The target was a DUF6957 domain-containing protein from Pseudoalteromonas.

Target sequence: MKLVTKLTDWAIVEVADADIGVRSKPLFLWGIVQEDQLGRYETGHYVCTSLIKSIAPTLMQVVTKSNNTYELSGSGQRIKVSIKEFEKLIEGYSPREISQLSSTTSLN

Starting minibinder sequence: SEEDEEKVLKEFEKDGAEILAALRQEKDGKEYLIVLVRPKGSNRPKSYAFELDKDGRIIRKVPLDIFAN

Structure prediction before any mutation:
């Protein structure tokens, strides 16, 4: 039986500053842990994954380059971020927080 | 092949769907394009799979049960 990390509020992340000439754009996964069968993360913790390697479409599962499997729960979204914004996702900012920062950076 | 991918994605978008992911991957010696969309009027994502030939052209839509493992 394959152990998975179930994510809610998930986002497929496209990094806009990446080289556009690649055959398949690099995609990453961000989400909030709903259930982690591997015991790595507590429920409610964020995850920002390594590169998405494959999708198991029947199961709504994503396998990353580090060979971890994530199950996508709920509606999700697709987001496009800069490299700097991606670094913030890694640090623990949510997609909503990044969107708010981008819209408020200059009010003078 | 990139042209064929774009045509399929544009058809989904013409129907009001949002493209969540499009990814090429191999299974059992064949290449596939996996597309994850949010259909118009739905919050639930839906998956599609298309078999590609050696030149990257889309041959046909395939049933998802070949990816059941």
């Amino acid at each position: 039986m394959k152990l998975v990390t179930k994510l809610t509020d998930w986002a497929i992340v496209e990094v806009a500053d990446a080289d556009i000439g690649v055959r398949s754009k690099p995609l990453f996964l961000w989400g909030i842990v709903q259930e982690d069968q591997l015991g790595r993360y507590e429920t409610g913790h964020y995850v920002c994954t390594s590169l998405i390697k494959s999708i198991a479409p029947t199961l709504m599962q994503v396998v990353t380059k580090s060979n971890n499997t994530y199950e996508l729960s709920g509606s999700g979204q697709r987001i496009k971020v800069s490299i700097k914004e991606f670094e913030k996702l890694i640090e623990g900012y949510s997609p909503r927080e990044i969107s708010q920062l981008s819209s408020t950076t200059s009010l003078n | 092949s990139e042209e064929d991918e774009e045509k399929v994605l544009k058809e989904f978008e013409k129907d009001g769907a949002e493209i969540l992911a499009a990814l090429r991957q191999e299974k059992d010696g064949k290449e596939y394009l996996i597309v994850l969309v949010r259909p118009k009027g739905s919050n639930r994502p839906k998956s599609y799979a298309f078999e590609l030939d050696k030149d990257g052209r889309i041959i046909r839509k395939v049933p998802l049960d070949i990816f059941a493992n």

All structures and binding outcomes here were computed predictions, not measurements.

Binding after L20Y/L36M/L64S was predicted to be far weaker than for the starting design, which remained the baseline. Originally, the binder's Leu20, in strand 1, rested against target Gln77 and made a backbone hydrogen bond to Arg78. Its Leu36, in strand 2, met target Met60, while its loop residue Leu64 lay against target Pro57 and hydrogen-bonded through the backbone to Thr58. The variant could not be placed reliably on the target, and no single swap could be blamed.

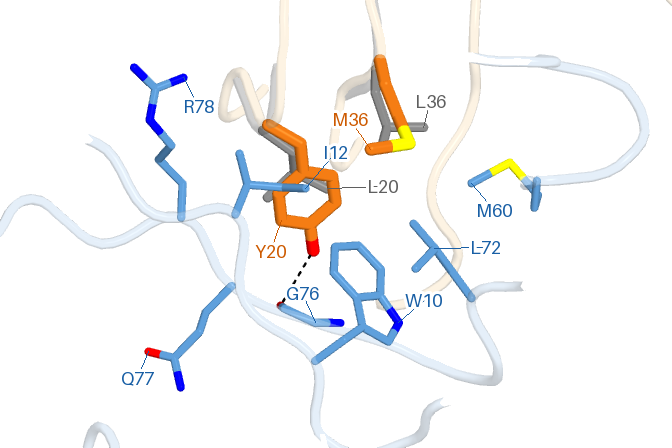
L20Y and L36M near target Met60, Gln77 and Arg78, with old side chains in gray, new ones in orange and target residues in blue. Dashes in these pictures mark polar contacts in a single prediction; the text counts only contacts that most of the models share.

The S47P swap was predicted to be affinity-enhancing, and this variant became the baseline. Ser47, in binder strand 3, had touched target Pro57 and hydrogen-bonded to its backbone. Proline gave up that bond but kept the packing and also reached target Met60. This suggested that a compact, rigid, nonpolar ring suited these hydrophobic neighbors better than a hydroxyl did.

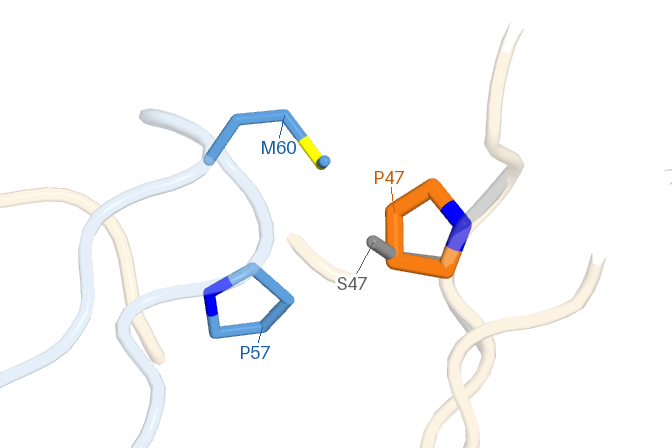
S47P beside target Pro57 and Met60.

The E2L/L20A/A68L variant was dropped, as it was modeled to bind far worse. Binder Ala20 touched target Trp10 but lost leucine's packing against Gln77 and the backbone bond to Arg78. The binder's Leu2 lost a faint contact with target Arg23, whereas its Leu68 settled against target Thr58. New contacts also appeared, from binder Leu23 to target Leu27 and between the backbones of binder Asn43 and target Ser75. The losses at position 20 may have outweighed these gains, though that swap was not tested alone.

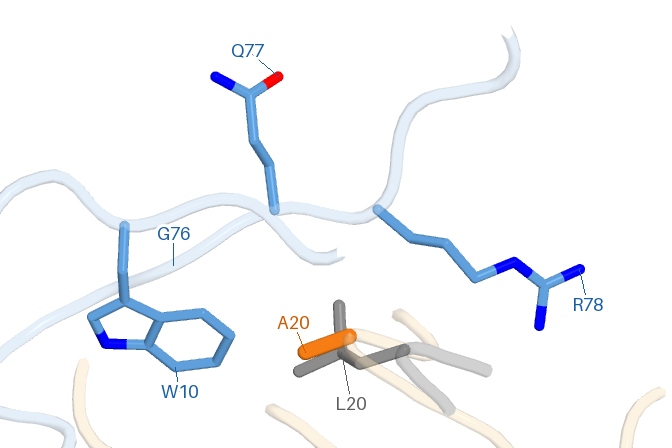
L20A among target Trp10, Gln77 and Arg78.

With A68E in place, predicted binding was about the same as for the baseline, and the swap was not kept. The binder's loop alanine had only grazed target Thr58. Glutamate packed against it, while binder Ile34 lost contact with target Pro57. Closer contact at this edge of the site brought no evident net benefit.

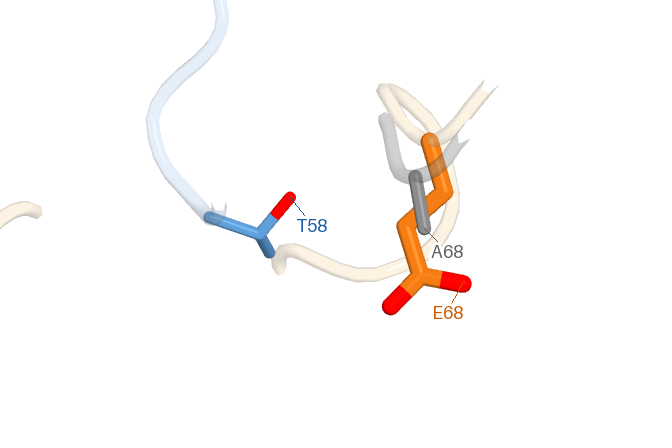
A68E next to target Thr58.

Following P47V, computed binding was greatly reduced. Binder Val47 still touched target Pro57 but no longer reached Met60. A new salt bridge from binder Glu2 to target Arg23 and new packing of binder Leu36 against target Trp10 did not compensate. Since valine is also small and nonpolar, proline's advantage probably involved its ring shape or its restraint of the backbone.

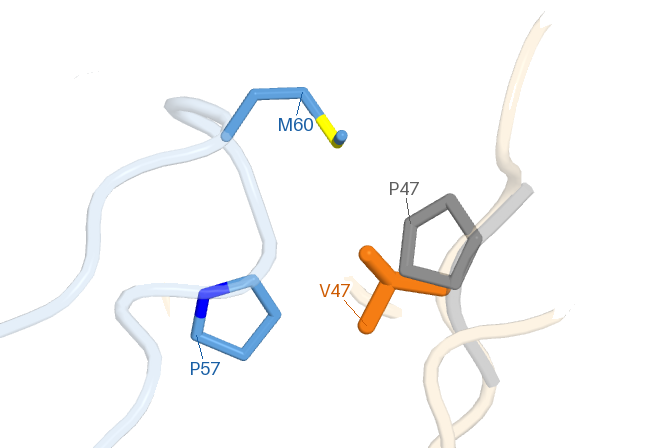
P47V beside target Pro57 and Met60.

The binder with E2I/L23F/L64M was a far weaker predicted hit than the baseline. Beforehand, its Glu2 had brushed target Arg23, its Leu23 had lain against target Ser54 and Ile55, and its Leu64 had engaged target Pro57 and Thr58. No trustworthy arrangement emerged for the new complex. Phenylalanine might have crowded the target strand carrying Ile55, but the other swaps could also have been responsible.

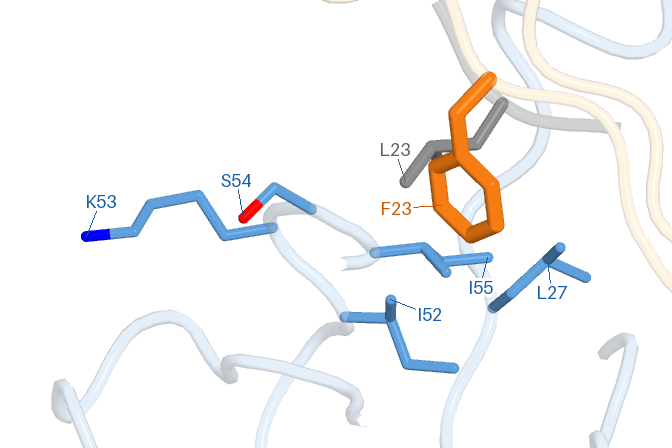
L23F near target Leu27, Ser54 and Ile55.

Binding after A22F/L36M/P45N was expected to be much weaker. Binder Pro45 had nestled among target Trp10, Met60 and Ser75. Asparagine kept Trp10 and Met60 but traded Ser75 for a hydrogen bond to the backbone of target Gly74. Binder Met36 added contact with target Trp10, while binder Phe22, like the alanine before it, only skimmed the surface. Elsewhere, binder Leu20 lost its backbone bond to target Arg78. That loss, or the arrival of a polar amide beside hydrophobic side chains, could have accounted for the decline.

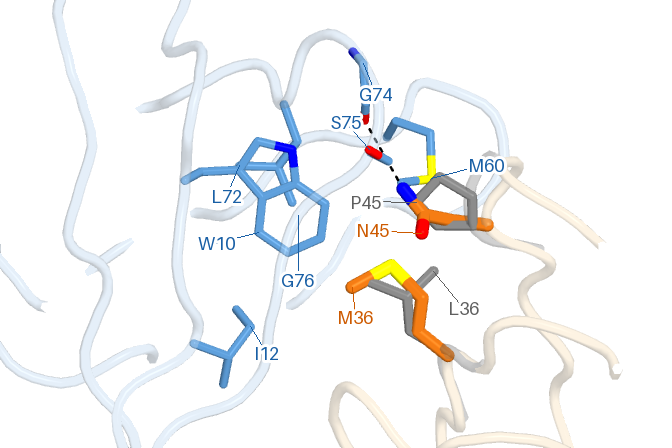
P45N and L36M around target Trp10, Met60, Gly74 and Ser75.

The A22R/L23F/E31R combination was computed to be strongly affinity-reducing. In the baseline, binder Ala22 had lightly touched target Leu27 and Arg78, binder Leu23 had met target Ser54 and Ile55, and binder Glu31 had made no lasting contact. The variant had no dependable bound structure. An arginine near target Arg78 might have caused charge repulsion, and phenylalanine at position 23 was again a suspect, although neither was isolated.

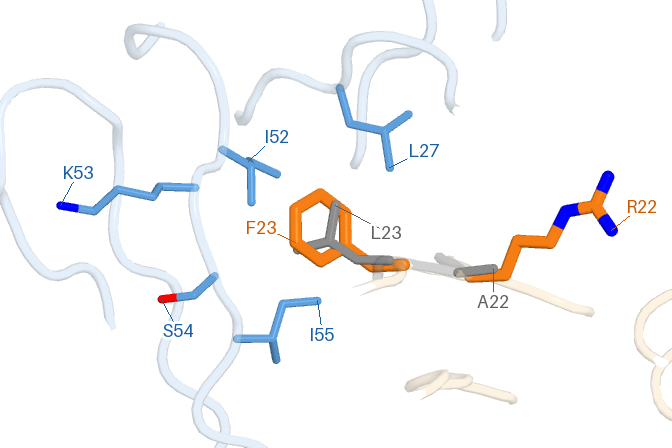
L23F and A22R near target Leu27, Lys53, Ser54 and Ile55.

The A21E/Q25Y/A68S variant was set aside, with far worse predicted binding. Binder Ala21 had sat against target Ile12, and binder Gln25 had touched target Ser54 and hydrogen-bonded to the backbone of Ile55. Binder Ala68 had been marginal. The new complex was too uncertain to read, but a charge beside a hydrophobic isoleucine and the removal of glutamine's amide were both plausible costs.

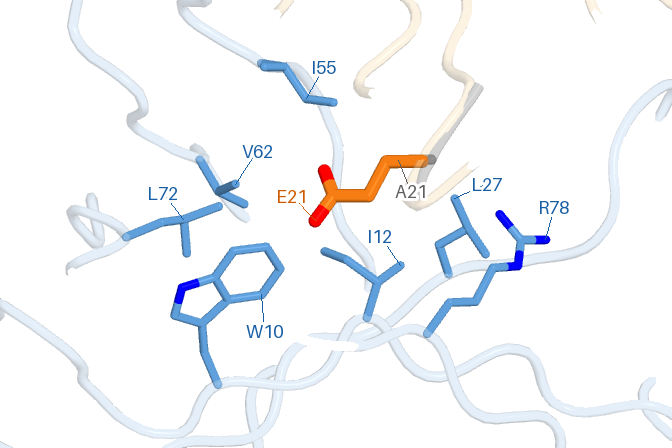
A21E, with the variant laid onto the earlier design's pose, near target Ile12, Leu27 and Arg78.

With A22P/R24D/P47E in place, modeled binding was far weaker than for the baseline. Binder Pro22 stayed in only slight contact, and binder Asp24 lost the packing that arginine had made against target Arg23, merely brushing target Ser24 and Lys53. Binder Glu47 still reached target Pro57 and Met60. These modest changes did not explain so large a drop. Possibly the carboxylate was costly to bury, or proline, which lacks a backbone amide hydrogen, disturbed strand 1.

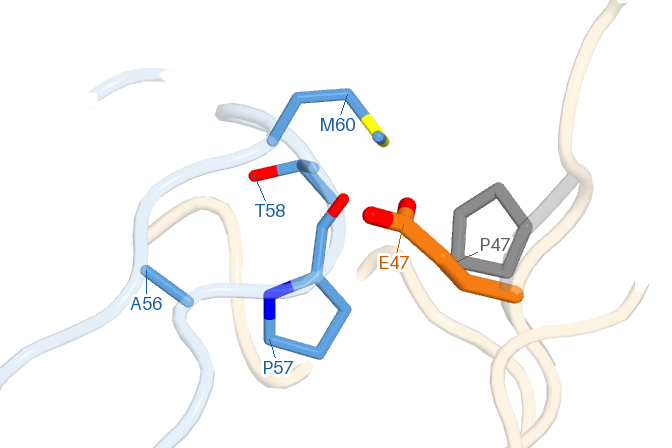
P47E beside target Pro57, Thr58 and Met60.

Following L20M/E31S/L36R, predicted binding was sharply reduced. The swaps replaced the binder leucines that had met target Gln77 and Met60, along with a glutamate that had no steady partner on the target. The variant's position could not be established. One reasonable inference was that a long, charged arginine fitted poorly into the nonpolar surroundings of target Met60.

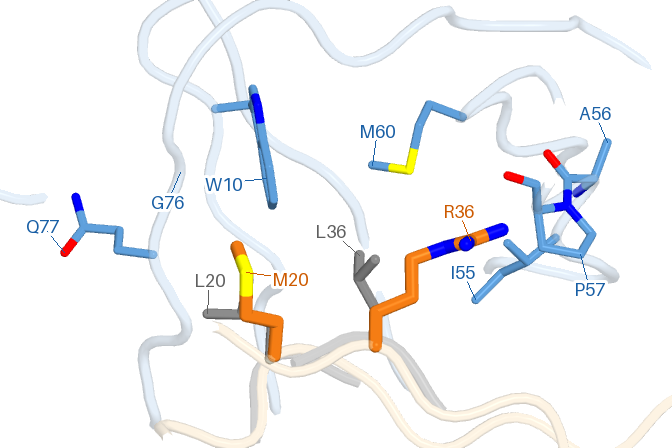
L20M and L36R, with the variant laid onto the earlier design's pose, near target Trp10, Met60 and Gln77.

The binder with E2K/L36Q/A68E was also predicted to be a much weaker hit than the baseline. Its model gave no reliable contacts. Because A68E had been neutral alone, suspicion fell on the other swaps. Binder Gln36 put a polar group where leucine had met target Met60, and binder Lys2 reversed a charge near target Arg23.

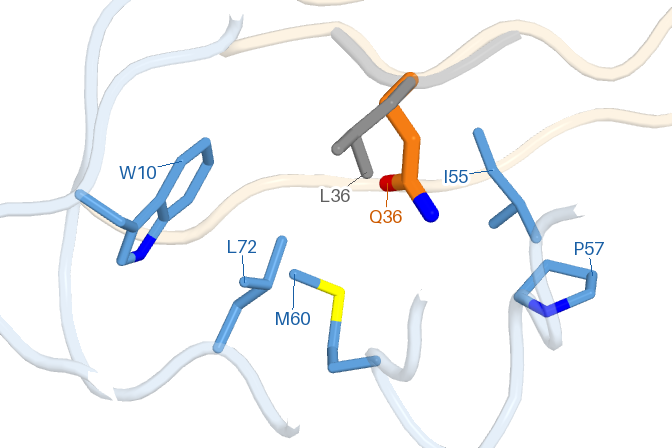
L36Q among target Trp10, Ile55 and Met60.

Binding after L23V/R44Q/K61Q was predicted to be stronger, and these swaps joined S47P in the new baseline. Binder Leu23 had contacted target Ser54 and Ile55, whereas valine kept only Ile55. Valine favors beta strands, and its shorter side chain may have fitted more easily, consistent with the poor showing of the variants carrying Phe23. Binder positions 44 and 61 made no persistent target contact before or after. Removing their positive charges could still have mattered, so valine could not take sole credit.

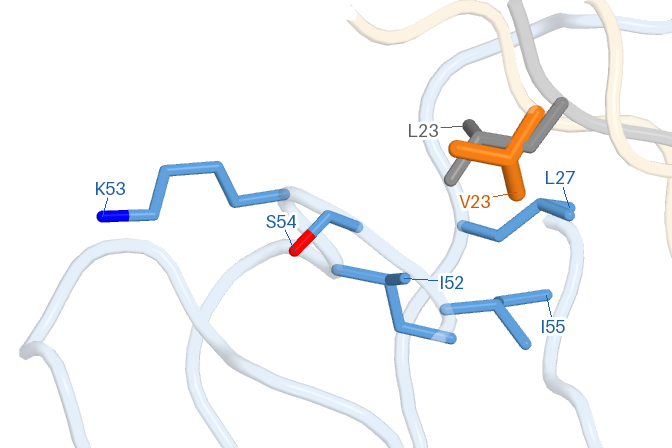
L23V near target Leu27, Ser54 and Ile55.

The I34Y swap was predicted to be severely affinity-reducing. Ile34, in binder strand 2, had fitted against target Ile55 and Pro57, and with tyrosine there the model found no convincing placement. As the only change, this swap was responsible, probably because a large aromatic ring with a polar tip could not fit the space that isoleucine had filled.

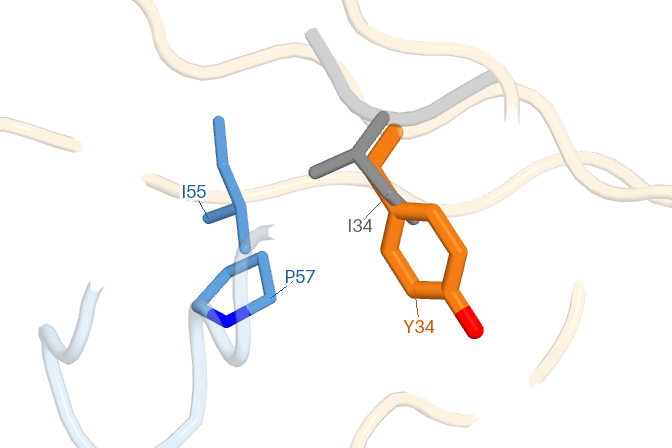
I34Y beside target Ile55 and Pro57.

The E5M/E6F/L64N variant was dropped, its computed binding being far worse. Binder Asn64 kept leucine's contact with target Pro57 and restored a backbone bond to Thr58 that the current baseline lacked. Binder Asp65 also bonded to that threonine through its backbone, and binder Pro47 regained target Met60, a contact likewise missing from this baseline. These gains did not explain the outcome. Positions 5 and 6 had no steady target contact in either design, but making them hydrophobic might have unsettled the binder's helix.

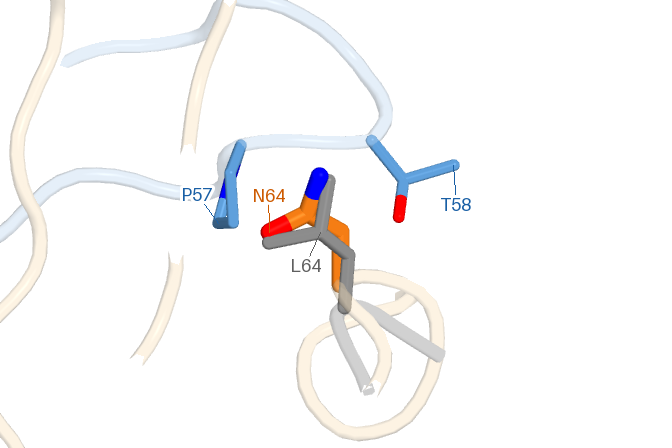
L64N next to target Pro57 and Thr58.

With I19V in place, expected binding was about the same as for the baseline, which was retained. Both side chains at this position in binder strand 1 made only glancing contact with target Arg78, so the lost methyl group apparently mattered little.

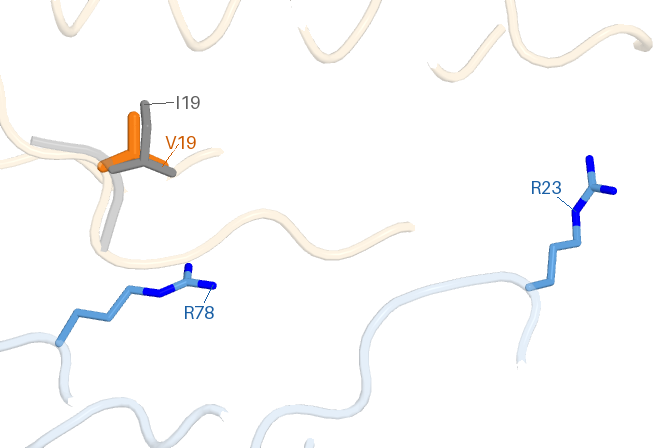
I19V near target Arg23 and Arg78.

Following P47W, modeled binding was greatly reduced. Binder Pro47 had touched only target Pro57 in this baseline, while tryptophan spread across target Ile55, Pro57 and Met60. Binder Gln25 also gained packing against target Ile55. The broader contact did not account for the result; the bulky indole may have strained the fit, or proline's rigidity may have been missed.

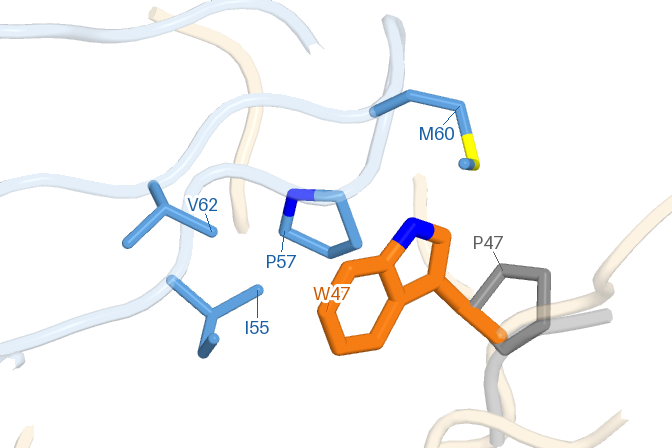
P47W among target Ile55, Pro57, Met60 and Val62.

The best design overall carried L23V/R44Q/S47P/K61Q. It had a confidently modeled interface and was predicted to bind far better than the start.

Final sequence: SEEDEEKVLKEFEKDGAEILAAVRQEKDGKEYLIVLVRPKGSNQPKPYAFELDKDGRIIRQVPLDIFAN

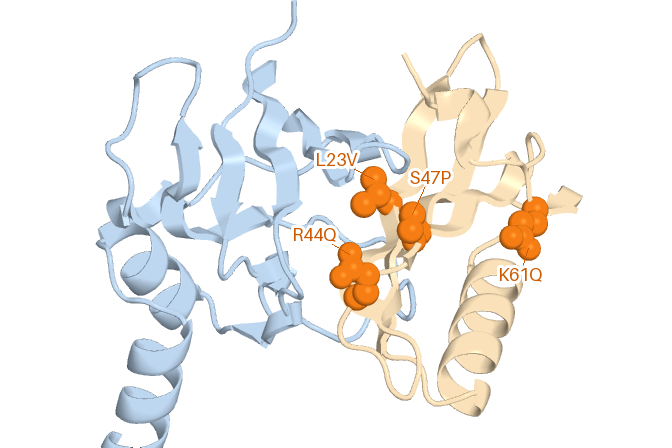
The whole final complex, with the target in pale blue, the binder in pale orange and side chains that differ from the start as orange spheres.

The predictions favored a binder that covered target Ile55, Pro57, Met60 and Trp10 with mostly compact, nonpolar side chains. The binder's Val23, Ile34, Leu36, Pro45 and Pro47 did this, while its Leu64 and Phe67 also lay against target Pro57 and its Ala21 met target Ile12. Single swaps supported proline at 47 and isoleucine at 34 most directly, whereas the other preferences rested on combined swaps or on contacts alone. Around this patch, the favored design kept hydrogen bonds from the backbone of binder Leu20 to target Arg78, from binder Gln25 to the backbone of target Ile55, and from binder Arg38 to the backbone of target Ser75 and Gly76.

The predictions disfavored large aromatic rings at binder positions 34 and 47, and probably 23, and even valine could not stand in for Pro47. Less certainly, they argued against charged or polar side chains at 21, 36, 45 and 47, and against replacing Leu20 or Gln25. Extra contacts often accompanied worse predicted binding, so a close fit that preserved the hydrogen bonds around the patch appeared to matter more than a larger footprint.